Interviewer: The target is a CARD domain-containing protein from Clupeocephala, possibly just one domain of it: FNAKFVDNHRANLIQKVSMVMAITERLGEMVHPETYSNIQAKKTNQDKLRVLYSTLQSGGLRVKAAFYDALETHEPDLLADWASRLG

The starting nanobody, numbered sequentially along its chain, is: QVQLVESGGGLVQAGGSLRLSCAASGFTVSSHFMAWYRQAPGKEREWVAAISSYEGPTRYADSVKGRFTISRDNAKNTVYLQMNSLKPEDTAVYYCNVLIVGEDGDLYAYWGQGTQVTVSA

This is the structural model for those sequences.
């Protein structure tokens, strides 16, 4: 189900995620060096994450699940805030 | 069905310690993001500590770093908050929380009833 979350909330995550380079590095070999360089070159977190999403979409369930796990690790405040608004 | 039951709250003098427990049912604590929050009278609920799924890291709010420790016991399906060096400003109702991604791809939050912690000067 974590992959569905990543797909369903693309726009919201792009607007809110700030730790894009840390998340990208945690994905490791799932992100091609060319894609890593393109992400690094973008000036805003939003544009960085837009580039990363191309890897998520092509990588399927495994890569999307890894991205969700990276959100838990690097964006706990974002998830906590999300929980507060749902509850 | 998902249930969270907090316990271990009470009245304690400043400098004291308490250990909160969150007994979980309907899901496995090791496979989900779980957190402790607190809400003092007249204030918004605030995040205190989080523990990531599986072997992921723990995280803490700045106001409790070095004093509070979140942990879990997978055999008992329970998450703990060890609170040391308690201050009157830690007085609040403490809530346990789990985040679960549903079959629809949406994120759902489940909360316990809360347990009162009161720290006297």
């Amino acid at each position: 189900f974590n992959a569905k979350f990543v797909d369903n909330h693309r726009a919201n995550l792009i607007q809110k995620v700030s730790m894009v380079m840390a998340i990208t590095e945690r994905l490791g070999e799932m992100v091609h060096p060319e894609t890593y360089s393109n992400i690094q070159a973008k000036k805003t977190n939003q544009d960085k994450l837009r580039v990363l999403y191309s890897t998520l979409q092509s990588g399927g369930l495994r890569v999307k699940a890894a991205f969700y796990d990276a959100l838990e690790t690097h964006e706990p405040d974002l998830l906590a805030d999300w929980a507060s608004r749902l509850g | 069905q998902v249930q969270l039951v907090e316990s271990g709250g009470g009245l304690v003098q400043a400098g004291g310690s308490l250990r909160l427990s969150c007994a979980a049912s309907g899901f496995t604590v090791s496979s989900h993001f779980m957190a402790w929050y607190r809400q003092a009278p007249g204030k918004e609920r605030e995040w205190v500590a989080a523990i990531s799924s599986y072997e992921g890291p723990t995280r803490y709010a700045d106001s409790v770093k070095g004093r509070f420790t979140i942990s879990r016991d997978n055999a008992k399906n329970t998450v703990y908050l060890q609170m040391n060096s308690l201050k009157p400003e830690d007085t609040a109702v403490y809530y346990c929380n789990v985040l679960i991604v549903g079959e629809d791809g949406d994120l759902y939050a489940y909360w316990g009833q809360g347990t009162q912690v009161t720290v006297s000067a």

Every structure and binding outcome here is computed, not measured.

The first mutant is F33L/S52K/A109W. How does it fare?

Designer: It scores about level with the parent, our best design so far, which stays. In CDR1, L33 gives up most of phenylalanine's contact with target E72, P76 and L79. In CDR2, K52 forms a salt bridge with target D69 but sits near the like-charged R26. In CDR3, W109 hydrogen-bonds to target A80 and S84. Gains and losses may cancel.

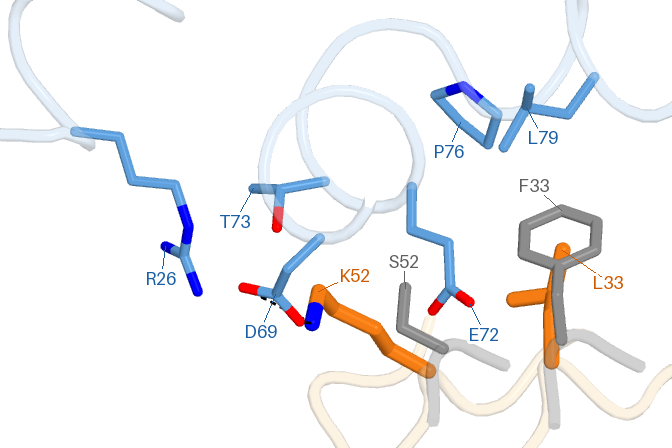
S52K and F33L near target R26, D69, E72, P76 and L79, with old side chains gray, new ones orange and target residues blue. Dashes in these pictures mark polar contacts in a single prediction; the text counts only contacts that most of the models share.

Interviewer: What about S53E, in CDR2?

Designer: Predicted binding hardly moves, so serine stays. It hydrogen-bonds to target E72 through both backbone and side chain, whereas glutamate loses those bonds and brings negative charge near target D69 and E72. The contacts don't explain why that costs so little.

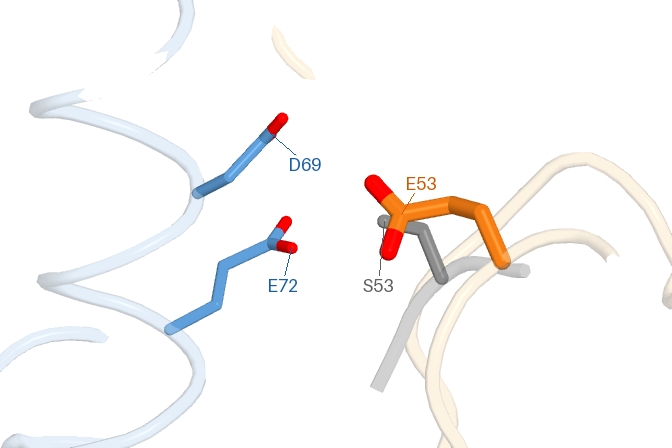
S53E with target D69 and E72.

Interviewer: And E103D, in CDR3?

Designer: That is expected to help, and it becomes the parent. Glutamate rests against target F1, with a backbone hydrogen bond to K4; aspartate makes a backbone bond to target N2 instead. The charge is unchanged, so the shorter side chain may seat the loop better.

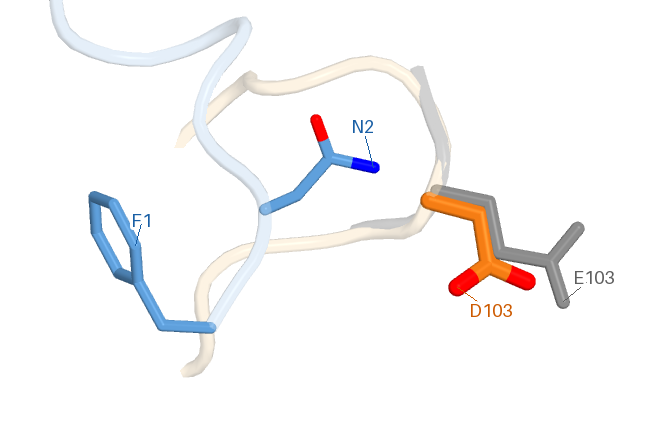
E103D with target F1 and N2.

Interviewer: What does G105L do in the same loop?

Designer: It is predicted to diminish binding sharply and is dropped. Glycine's backbone hydrogen-bonds to target H9, but with leucine the complex can't be placed reliably. The loop may need glycine's small size or unusual backbone angles.

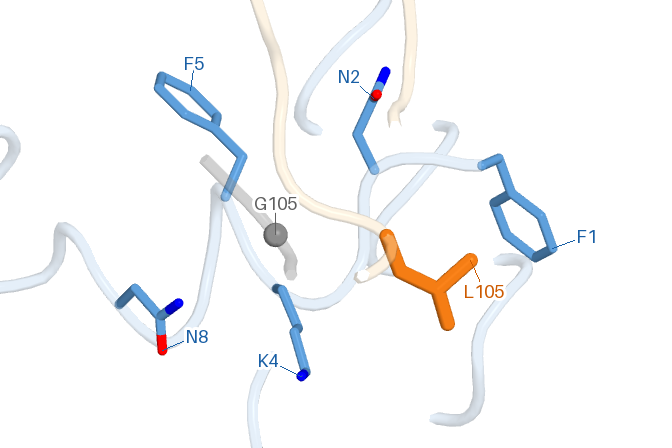
G105L with target F1, N2, K4, F5 and N8.

Interviewer: How about F33L alone?

Designer: It scores much like the parent and isn't kept. Leucine still meets target E72 and P76 but no longer reaches L79. A smaller hydrophobic side chain seems adequate here.

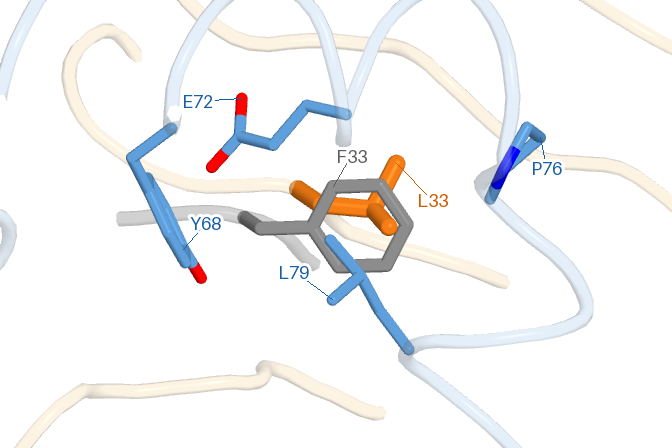
F33L with target Y68, E72, P76 and L79.

Interviewer: Next is S52A.

Designer: This is a far better predicted binder, and the new parent. Serine only grazes target E72 and T73, while alanine settles against E72. Shedding a hydroxyl with no hydrogen bond to the target may allow a closer fit, though that is a modest change for so large a gain.

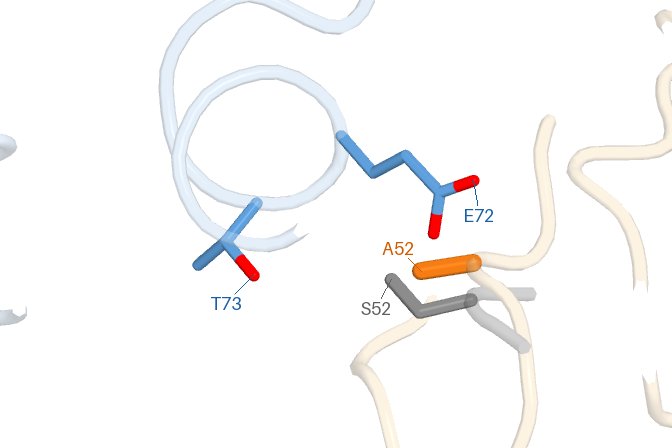
S52A with target E72 and T73.

Interviewer: What happens with A52S/Y54R/R59S, all in CDR2?

Designer: The trio is predicted to boost binding, and all three carry forward. Y54 had no stable contact, whereas R54 forms a salt bridge with target D69. S59 still touches target P76 but loses arginine's hydrogen bond to the T73 backbone. The restored S52 stays against target E72, so that contact doesn't require alanine. The salt bridge plausibly contributes, but no edit is isolated.

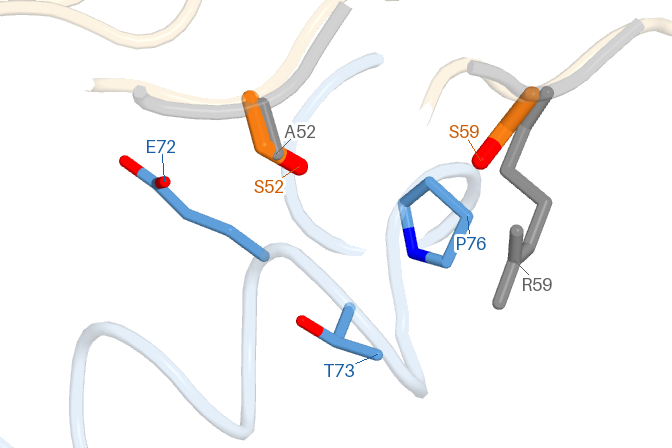
R59S and A52S with target E72, T73 and P76.

Interviewer: And A109F, in CDR3?

Designer: It scores far below the parent, so alanine stays. Alanine lies against target A83 and L86. Phenylalanine adds target W82, but binder L99 loses A83 and binder V101 loses F1. The ring may be displacing its neighbours.

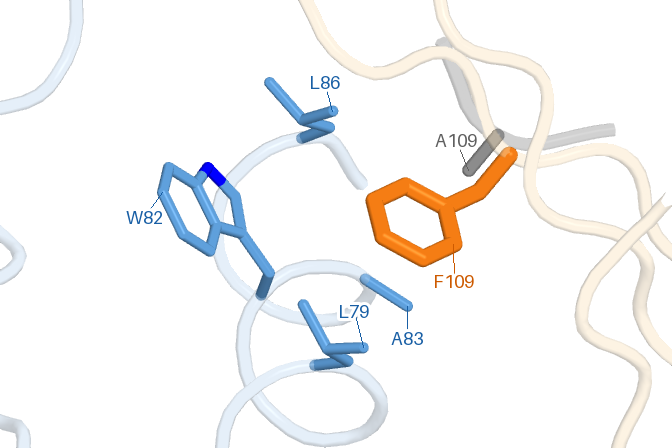
A109F with target L79, W82, A83 and L86.

Interviewer: What about S52K/D104Q/G105I?

Designer: That is a much poorer predicted binder, and it is discarded. K52 makes salt bridges with target D69 and E72, though again near R26. In CDR3, the backbone bonds from 104 and 105 to target N8 and H9 vanish, and I105 lands by target K64 and A65. The loop seems to have shifted, which fits the earlier trouble replacing glycine.

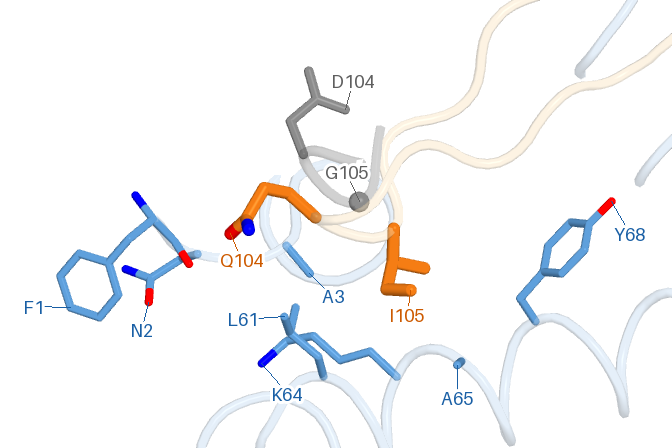
G105I and D104Q near target F1, N2, L61, K64 and A65, with the old binder laid onto the new pose.

Interviewer: How does S52Y/R54Y/A109V fare?

Designer: It is expected to hurt badly, and the parent stands. No trustworthy arrangement emerges, so there are no new contacts to read. The edits remove the charge that pairs with target D69 and enlarge the small residues facing target E72 and A83. Any of them could matter.

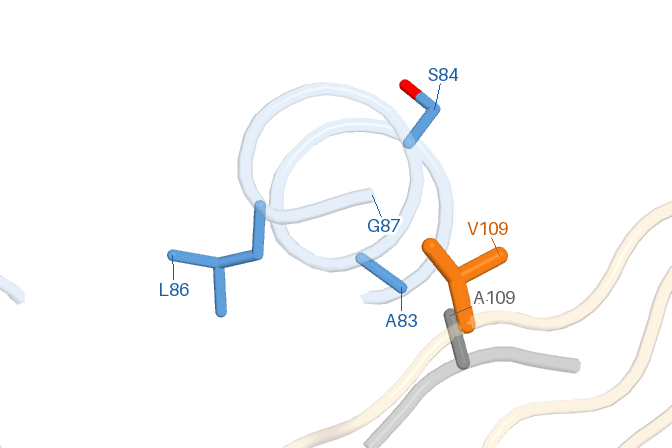
A109V with target A83, S84, L86 and G87.

Interviewer: And G102S/D106Y/L107N, all in CDR3?

Designer: Predicted binding falls steeply, so none is kept. S102 gains a backbone bond to target N2, but Y106 loses aspartate's bond to N8. N107 trades leucine's contact with target F5 and W82 for a hydrogen bond to H9. A polar amide probably suits that aromatic patch poorly, though the blame may be shared.

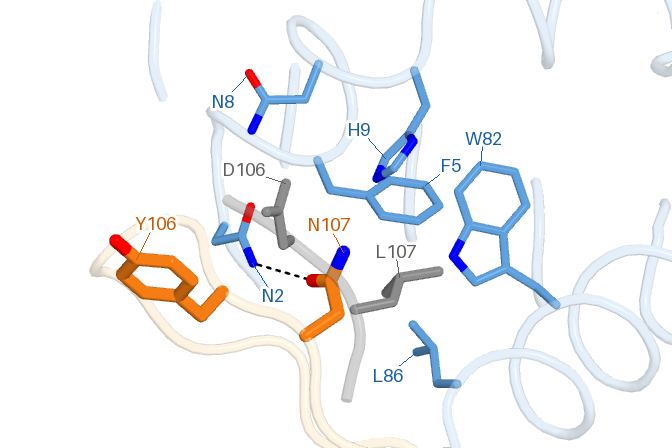
L107N and D106Y with target N2, F5, N8, H9, W82 and L86.

Interviewer: What of S53H/S59W/Y108V?

Designer: It scores well below the parent, a large drop, and is set aside. H53 keeps hydrogen bonds to target E72 and adds D69, while W59 reaches T73 as well as P76. Position 108 only skims target L86 either way. Binder F33 loses target A80 and binder D106 loses N8, but the contacts don't clearly account for the drop.

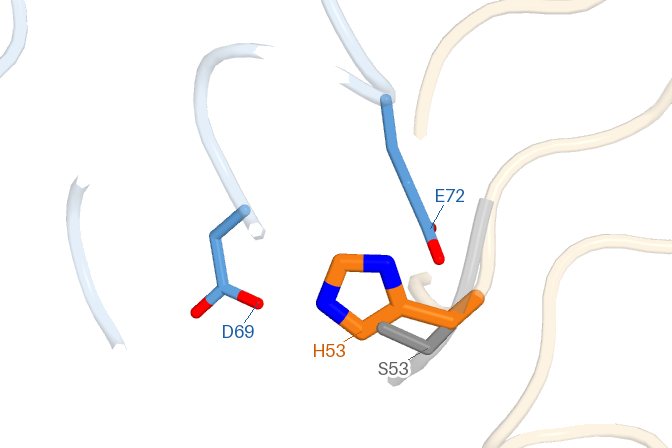
S53H with target D69 and E72.

Interviewer: Does G105Q change anything?

Designer: It is predicted to diminish binding greatly, so glycine remains. Glutamine leans on target K4 and loses the backbone bond to H9, while binder V101 lets go of target F5 and Y68. With polar and hydrophobic replacements both faring poorly, the likely problem is having a side chain at all.

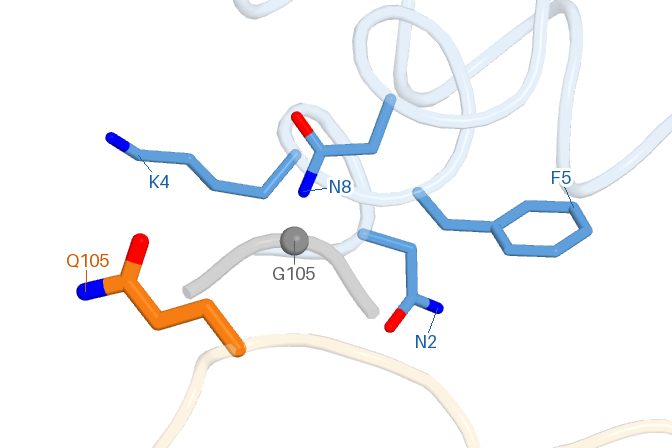
G105Q with target N2, K4, F5 and N8.

Interviewer: And A109L?

Designer: That is expected to hurt a lot and isn't adopted. Alanine's fit against target A83 and L86 gives way to glancing contact with A80, A83 and S84. The binder's framework residues Y37 and W47 also lose contacts with target A80 and D77. Bulk may disturb the seating, although tryptophan was tolerated in an earlier combination, so size isn't the whole story.

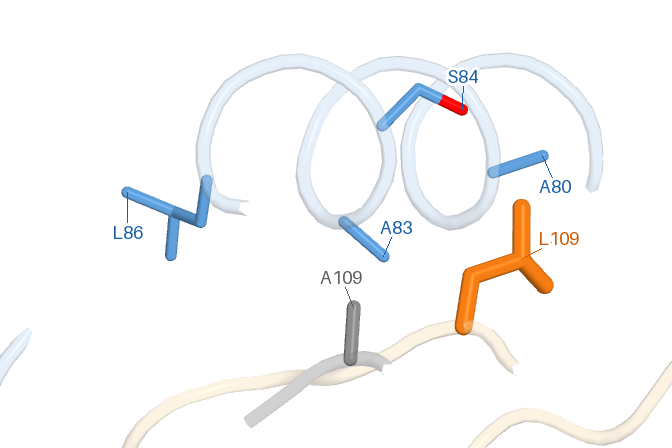
A109L with target A80, A83, S84 and L86.

Interviewer: What about S59T/L107I/Y108V?

Designer: It is a far poorer predicted binder, so the parent holds. T59 still meets target P76, and V108, like tyrosine, just brushes L86. I107 keeps target F5 but exchanges W82 for L86, and binder V101 loses F5. Branching nearer the backbone may distort CDR3, though the edits can't be separated.

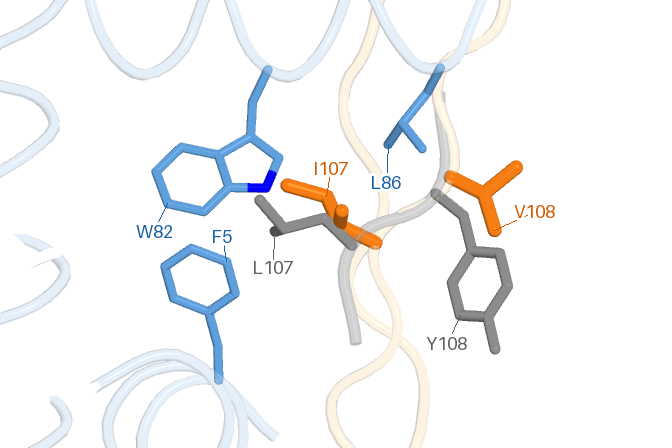
L107I and Y108V with target F5, W82 and L86.

Interviewer: And S52F/D103G/G105F?

Designer: This scores far below the parent and is dropped. The prediction finds no dependable binding position. Rings replace the small residues facing target E72 and H9, and the aspartate beside target N2 is gone. Losing G105 could be enough, judging by the single edits there.

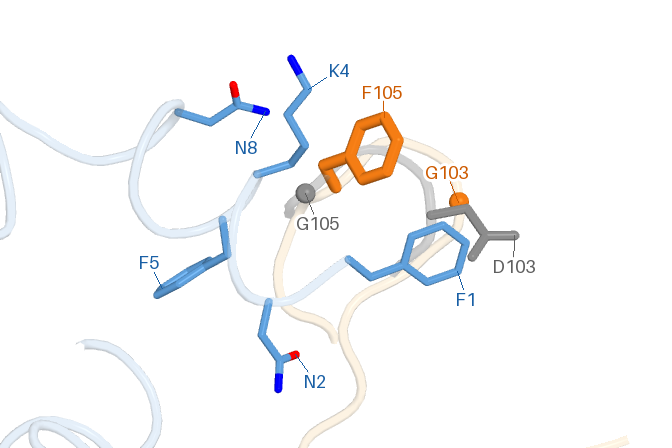
G105F and D103G with target F1, N2, K4, F5 and N8.

Interviewer: What does D106I do?

Designer: It is expected to hurt, so aspartate stays. Isoleucine still touches target N8 but cannot make aspartate's hydrogen bond, which suggests this spot prefers a polar partner.

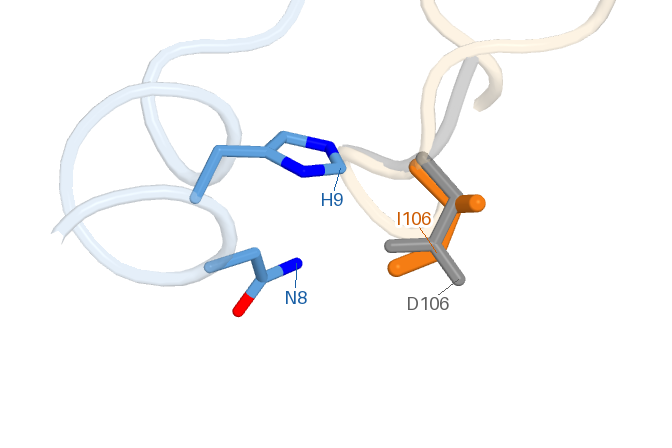
D106I with target N8 and H9.

Interviewer: Which design comes out best overall?

Designer: The one carrying Y54R/R59S/E103D, a far better predicted binder than the start, with a confidently modelled interface: QVQLVESGGGLVQAGGSLRLSCAASGFTVSSHFMAWYRQAPGKEREWVAAISSREGPTSYADSVKGRFTISRDNAKNTVYLQMNSLKPEDTAVYYCNVLIVGDDGDLYAYWGQGTQVTVSA

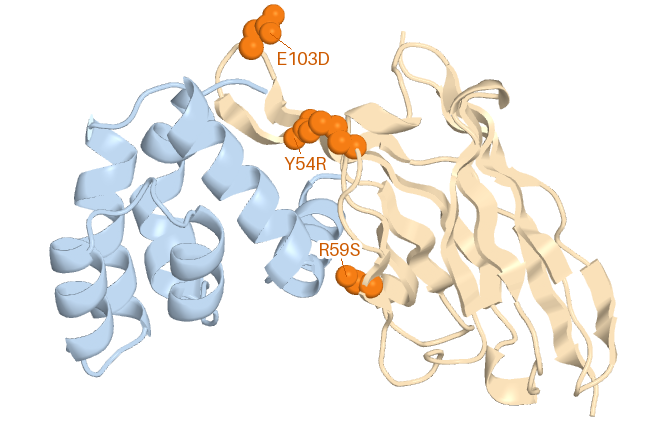
The whole final complex, with the target pale blue, the binder pale orange and side chains that differ from the start as orange spheres.

Interviewer: So what does this target want from a binder?

Designer: The predictions favor a CDR3 that keeps its shape: D103, D104 and G105 making backbone bonds to target N2, N8 and H9, with a polar D106 beside N8. They favor hydrophobic V101 and L107 on the aromatic patch around target F5, and L99 and a small A109 against target A83.

In CDR2, they favor serine or alanine at 52 beside target E72, and the best design pairs a positive R54 with target D69. Binder F33, Y37 and W47 cover the target's surface around P76 to A80, with leucine tolerated at 33.

The clearest things to avoid are replacing G105, putting phenylalanine or leucine at 109, and making 106 hydrophobic. Changing L107 also looks risky, though it appears only in combinations.